# Designing a minibinder against YbeY

The target is YbeY, a bacterial endoribonuclease involved in ribosomal RNA maturation.

Target sequence: MKGADPDSFYSVSADVIIRDCEWFDVTGFEDGDIEQHIRGVLFLVLNYAGFLKHIHEVEVAVLLTDDGELEQLNHEFRHKNGPTNVLSFPSHEFSRDDFSSLPIQEDEKFFLGDVAISYQRISQESIEQTKTFKAHFTHILVHSFLHLLGYDHVEESDAEIMERVEISIMNSMGFKDPYLLEHVADTLQIKY

Starting binder: SNERAKKRARRYLSRAIKSPDFDLDEAYEKIRFFPFFYYGPDEREEMFRELEAIFLELLEEAR

A model of the two together, with the target as the first chain:
Amino acid sequence: MKGADPDSFYSVSADVIIRDCEWFDVTGFEDGDIEQHIRGVLFLVLNYAGFLKHIHEVEVAVLLTDDGELEQLNHEFRHKNGPTNVLSFPSHEFSRDDFSSLPIQEDEKFFLGDVAISYQRISQESIEQTKTFKAHFTHILVHSFLHLLGYDHVEESDAEIMERVEISIMNSMGFKDPYLLEHVADTLQIKY
Amino acid sequence: SNERAKKRARRYLSRAIKSPDFDLDEAYEKIRFFPFFYYGPDEREEMFRELEAIFLELLEEAR
């Protein structure tokens, strides 16, 4: 079910930078739809987390790129090697249930953070997990935006909370539980 | 040049300088990060120098 567009009361936006042309031909998106999708996902995450009770004007930056740039970002700014599917760079350190430490006055939208996503990792992972590209991409967006809000999965109890929130948000958009095991389905006779 | 990276950097740096947890090395990592995020390889170094100039200006004003 789609509700009314909340943009007239809340100002939620995503600054989307596309640096891999494969993002223009993603199945399930038409021209310009991917930015609207990202913004819609951001709104749902902020609403479910209770962030919008505190801040009504929010912005993120999302870089849609490739394995090479993600690997370089991971190396340069996380001091880790190898490609990854997504990197999140929070602008503020939250605890997931405590948004009271927000800056006081700002004439502009609150900048929540930056997210960088690899087309190739999303594409490969969606095939491996028997998901549409859109479903997996949406889950990665939800996951990364929750990280910007201070959710983590270092401890098992924290991971369980984060996963339940991810499932709830994904279900509200009409997607299946992203944590279902599909790698050993009845189609195992299909060989790679 | 793209003004978004400079606007973003100024907002971050203004708040970071006032924080009791201010860390100079961390601020420099961020001004290296912003050009990387908004620009291709050919423009990143020049934009970093522009952001560094903004940072030094803000530090002087906070003195």

The site combines a helical face (E69, Q72, L73, E76, F77), a strand surface (including D15, I17, A61, L63, F89 and D114) and loops bearing R19, E108, K109 and F111. The binder has 63 residues in three helices. All structures and binding effects here are computed predictions, not experimental observations.

Each candidate makes one or more swaps in the baseline, the best design so far, and is compared with it. Swapped residues always belong to the binder.

## The strand surface and its borders

Problem: R15 in helix 1 grazes the target's P103, E106 and F110, while Y38 in helix 2 rests on its I17. What do R15E and Y38Q do?

Solution: The modelled interface deteriorates sharply, leaving no reliable pose. Glutamate may repel the target's E106, and glutamine may cover I17 poorly. The baseline stands.

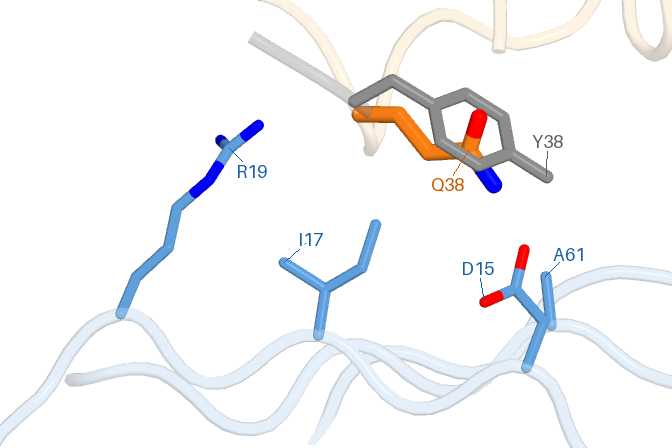
Y38Q near the target's D15, I17, R19 and A61, with the old side chain gray, the new one orange and target residues blue. The close-ups each come from a single predicted structure, whose polar contacts are dashed; a bond that most other predictions lack is treated as absent in the text.

Problem: R8 in helix 1 lies against the target's F111 and forms a salt bridge with D114. F36 in helix 2 contacts the target's Q72, L73 and F77, and its backbone hydrogen-bonds to R19. How do R8L and F36L fare?

Solution: They are predicted to impair binding severely and are dropped. The model cannot place the binder with confidence, perhaps because leucine offers neither arginine's charge nor phenylalanine's broad face.

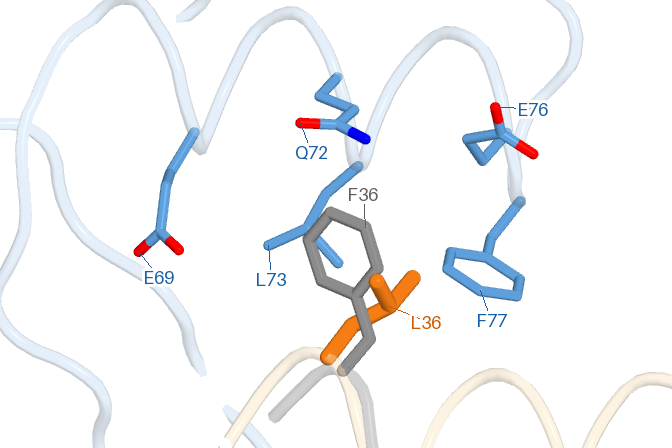
F36L, overlaid on the earlier pose, near the target's Q72, L73 and F77.

Problem: F37 in helix 2 sits against the target's I17, A61, L63 and D114, with a backbone hydrogen bond to R19. Y38 also covers I17. What follows from F37Y and Y38M?

Solution: Predicted binding falls steeply, with no dependable pose, so neither is kept. Tyrosine's hydroxyl may be costly to bury here, though Y38M could also be responsible.

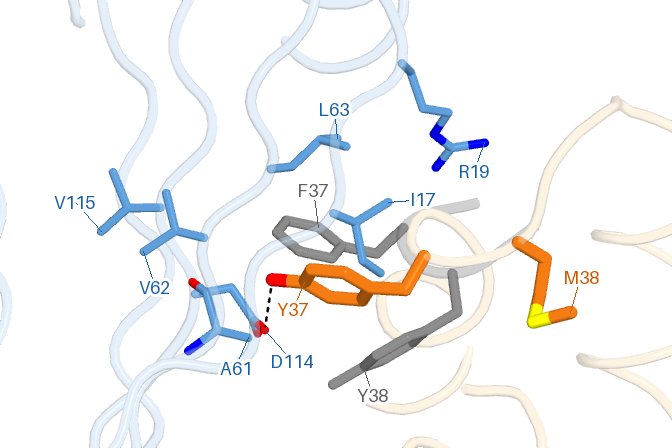
F37Y and Y38M near the target's I17, A61, L63 and D114.

## The helical face and nearby loops

Problem: R8 pairs with the target's D114, R15 skims its P103, E106 and F110, and R32 in helix 2 pairs with its E76 and leans on F77. What happens with R8L, R15Y and R32L?

Solution: The modelled interface deteriorates, its pose becomes uncertain, and the baseline stays. Removing positive charge probably suits this acidic surface poorly.

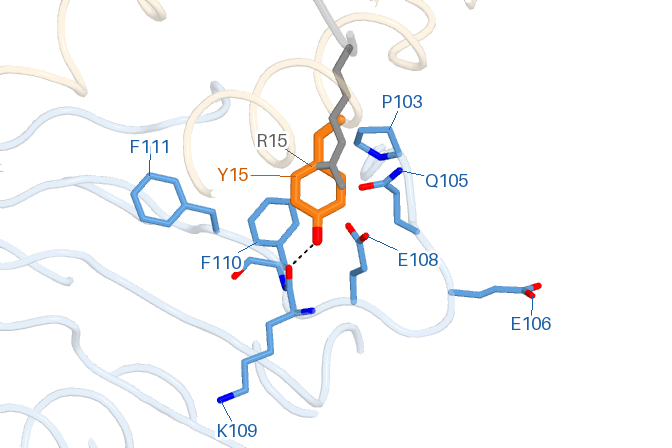
R15Y near the target's P103, E106 and F110.

Problem: K7 in helix 1 has no lasting target contact, whereas R32 and F36 both meet the target's F77. What is the effect of K7L, R32P and F36T?

Solution: The candidate is predicted to diminish binding greatly and is discarded. No trustworthy pose emerges. Proline may distort helix 2, and threonine supplies little packing surface.

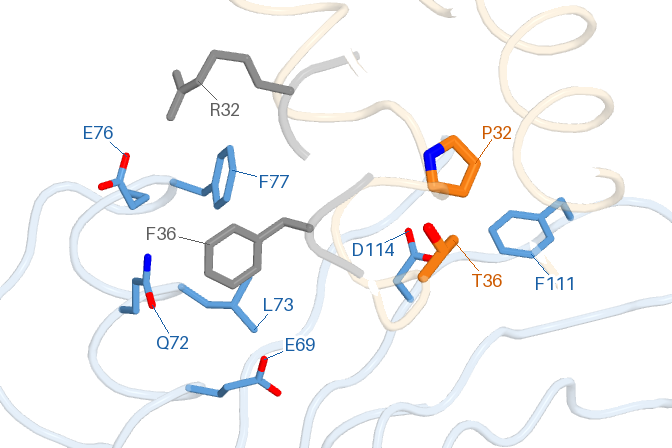
F36T and R32P, overlaid on the earlier pose, near the target's L73, E76 and F77.

Problem: F33 in helix 2 touches the target's L73, F77, F89 and D114. How does F33L compare?

Solution: This swap is predicted to improve binding and enters the baseline. L33 keeps contact with the target's F77 and F89, and the binder's K30 gains a hydrogen bond to the backbone of the target's P90. The smaller hydrophobic side chain may let the helix settle more comfortably.

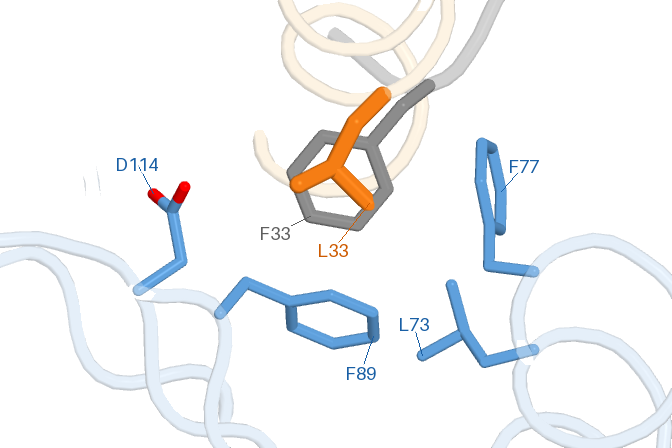
F33L among the target's L73, F77, F89 and D114.

Problem: In helix 2, K30 now bonds to the target's P90, F34 brushes its D114, and F36 meets its R19, Q72 and L73. What do K30I, F34A and F36L bring?

Solution: The modelled interface deteriorates badly, without a settled pose, and the swaps are dropped. Isoleucine cannot make lysine's hydrogen bond, and losing the ring at 36 may add to the cost.

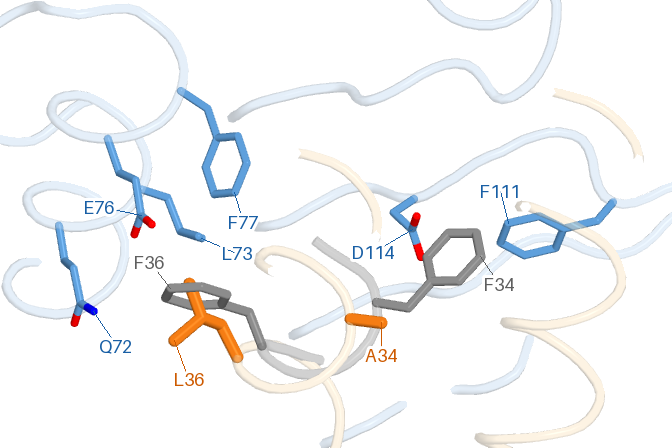
F36L and F34A near the target's Q72, L73, F111 and D114.

## Helix 3 and the turn before it

Problem: P41, M47 and L51 in helix 3 make no persistent target contacts. What comes of P41E, M47K and L51Y?

Solution: Together they are predicted to boost binding, and all are carried forward. E41 just reaches the target's Q72, while K47 and Y51 remain uninvolved. The binder's F36 gains contact with the target's L63, and F37 with A116. An indirect shift in helix packing is plausible, but no single swap can be credited.

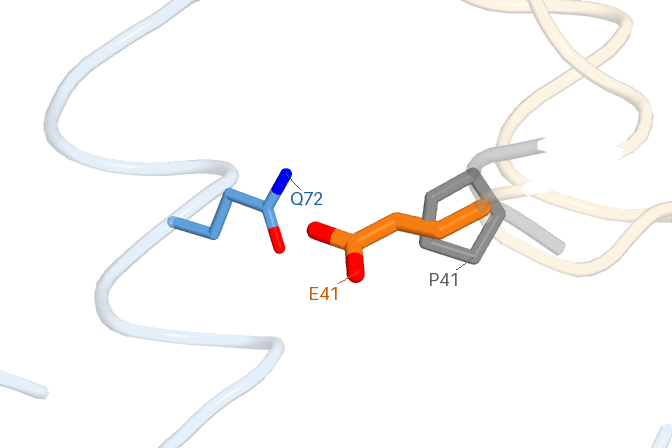
P41E near the target's Q72.

Problem: P35 in helix 2 has no regular target contact, and Y39 in the following loop grazes the target's R19. F37 now lies against the target's A61, L63, F89 and D114 through A116. How do P35A, F37M and Y39F perform?

Solution: The modelled interface improves, making this the baseline. M37 retains the target's A61, L63 and D114 and the backbone bond to R19. A35 stays out of contact, F39 still grazes R19, and the binder's R44 gains a hydrogen bond to the target's Q72. Flexible methionine may fit the strands better, or alanine may steady the helix.

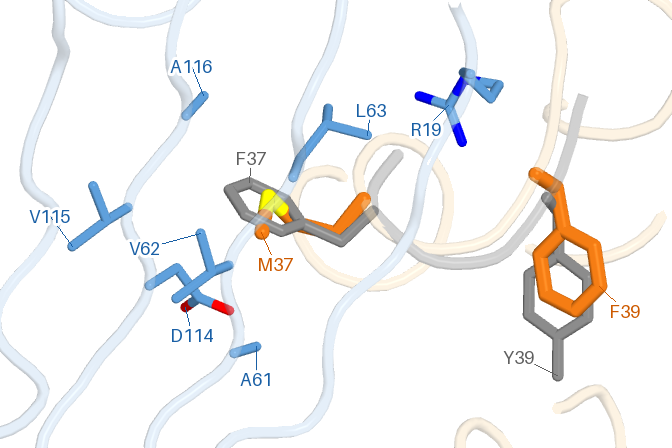
F37M and Y39F near the target's R19, A61, L63 and D114.

Problem: M37 covers the target's strands and F39 skims its R19. R44 in helix 3, though close to the like-charged R19, forms a salt bridge with the target's E69 and a hydrogen bond with Q72. What about M37F, F39V and R44K?

Solution: The modelled interface deteriorates markedly, so the baseline holds. F37 adds contacts with the target's V115 and A116, and V39 bonds to R19 through the backbone, but K44 loses arginine's contacts. Since earlier baselines accommodated F37, that loss is a reasonable suspect.

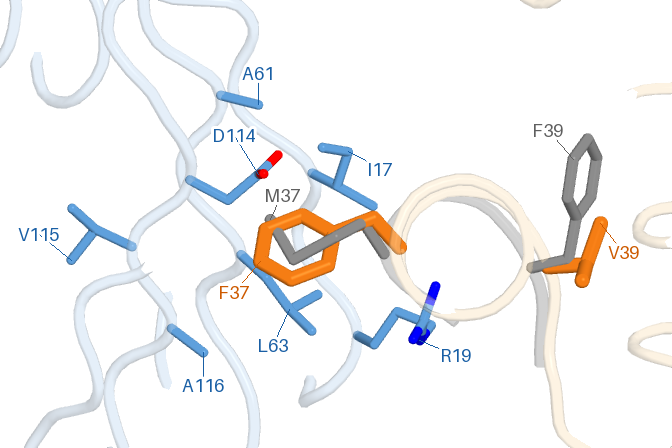
M37F and F39V near the target's R19, L63, V115 and A116.

Problem: F34 now rests on the target's F111, and G40 in the loop lightly touches its R19. What results from F34I and G40P?

Solution: The pair is predicted to improve binding and is adopted. I34 loses steady target contact and P40 still only grazes R19, so contacts do not explain the gain. Proline may stiffen the turn.

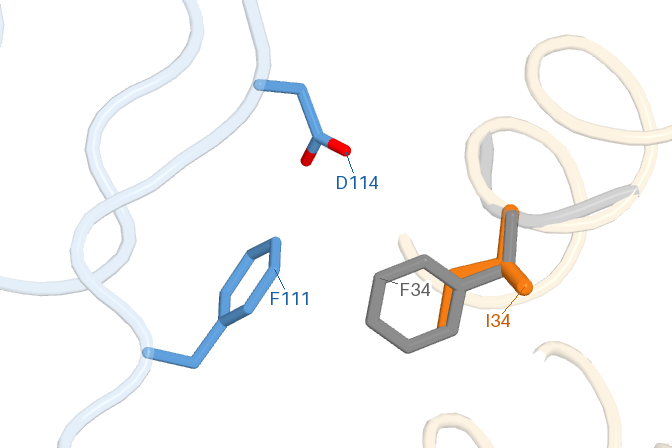
F34I near the target's F111 and D114.

## Helix 2 and its flanks

Problem: R32 leans on the target's F77, L33 meets its F77, F89 and D114, and E41 brushes its Q72. Where do R32S, L33A and E41Q lead?

Solution: They are predicted to diminish binding substantially and are not kept. Q41 hydrogen-bonds to the target's Q72, and S32 and A33 still touch F77, but A33 no longer reaches F89 or D114. Alanine probably underfills the space that leucine occupies.

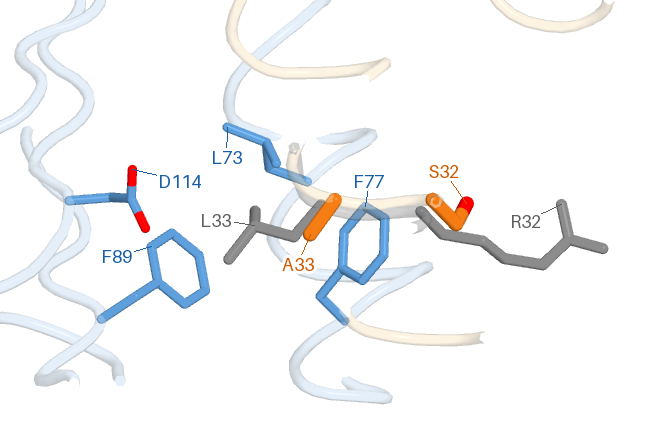
L33A and R32S near the target's F77, F89 and D114.

Problem: R8 meets the target's F111 and D114, R32 its F77, and F36 its R19, L63, E69, Q72 and L73. What do R8V, R32K and F36Q do?

Solution: The modelled interface deteriorates drastically, with no credible pose, and the baseline remains. Valine cannot form a salt bridge, and polar glutamine probably replaces the ring poorly.

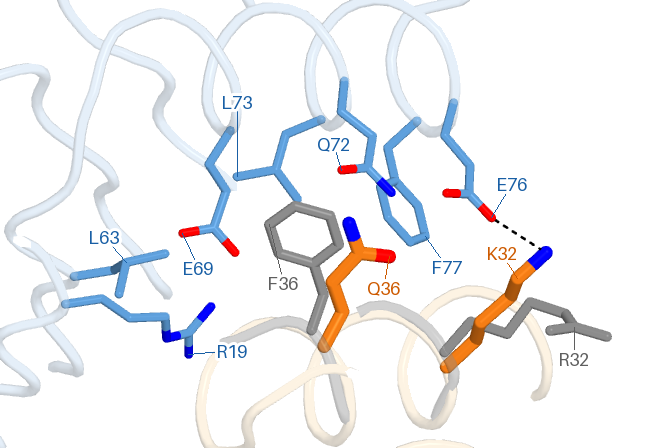
F36Q and R32K near the target's L63, Q72, L73 and F77.

Problem: Neither L13 in helix 1 nor I31 in helix 2 consistently touches the target. How do L13A and I31L compare?

Solution: Predicted binding is essentially unchanged, and the baseline is retained. The binder's F36 picks up the target's F77, but both swapped positions stay off the interface, which likely explains the tolerance.

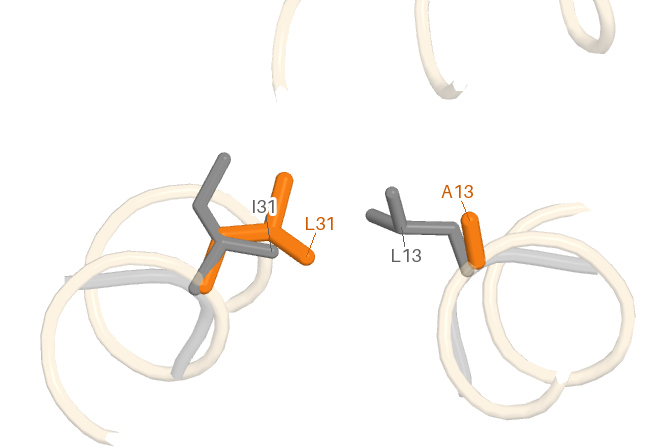
L13A and I31L, with no target residue near enough to draw.

Problem: R11 in helix 1 pairs with the target's E108 and hydrogen-bonds to its K109 backbone. F36 and M37 span the target's helix and strands, both touching L63. What follows from R11I, F36Y and M37L?

Solution: These swaps are predicted to impair binding heavily and are set aside. I11 merely brushes the target's E108, Y36 trades L63 and E69 for E76 and F77, and L37 loses A61 and V62. Both the missing salt bridge and reduced strand coverage may contribute.

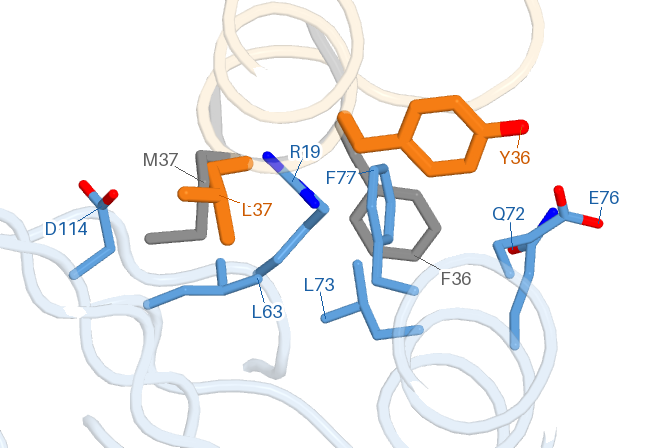
F36Y and M37L near the target's L63, L73, F77 and D114.

Problem: R63, at the binder's C-terminus, has no stable target contact. What does R63Q do?

Solution: The modelled interface is about as good as before, and the baseline stays. Q63 also makes no contact. The binder's R11 loses its bond to the target's K109 backbone, with little apparent cost.

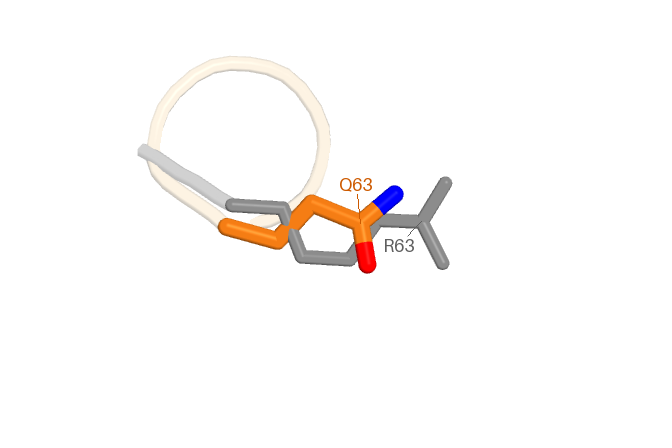
R63Q, with no target residue close enough to show.

## What YbeY asks of a binder

The best design carries F33L, F34I, P35A, F37M, Y39F, G40P, P41E, M47K and L51Y. It is predicted to bind far better than the starting binder, with a confidently modelled interface.

Final binder: SNERAKKRARRYLSRAIKSPDFDLDEAYEKIRLIAFMYFPEDEREEKFREYEAIFLELLEEAR

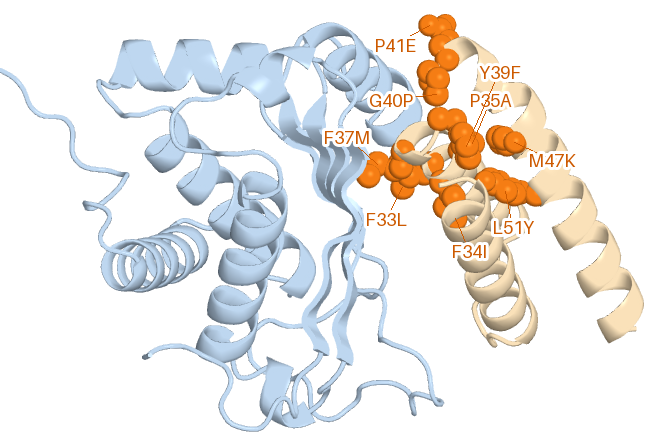
The final complex, with the target pale blue, the binder pale orange and side chains that differ from the start as orange spheres.

The predictions favor a hydrophobic center on helix 2: leucine at 33 against the target's F77 and F89, phenylalanine at 36 against its L63 and L73, and methionine at 37 over its A61, V62 and L63. Beside them, the binder's Y38 covers the target's I17 and hydrogen-bonds to D15, while R32 lies on the target's F77.

Around this center, the models favor keeping arginines at 4, 8, 11 and 44, which pair with the target's D15, D114, E108 and E69, respectively. They disfavor candidates that remove these salt bridges, replace F36 or Y38, or shrink position 33 to alanine. Those swaps were tried only in combinations, so their individual costs remain uncertain.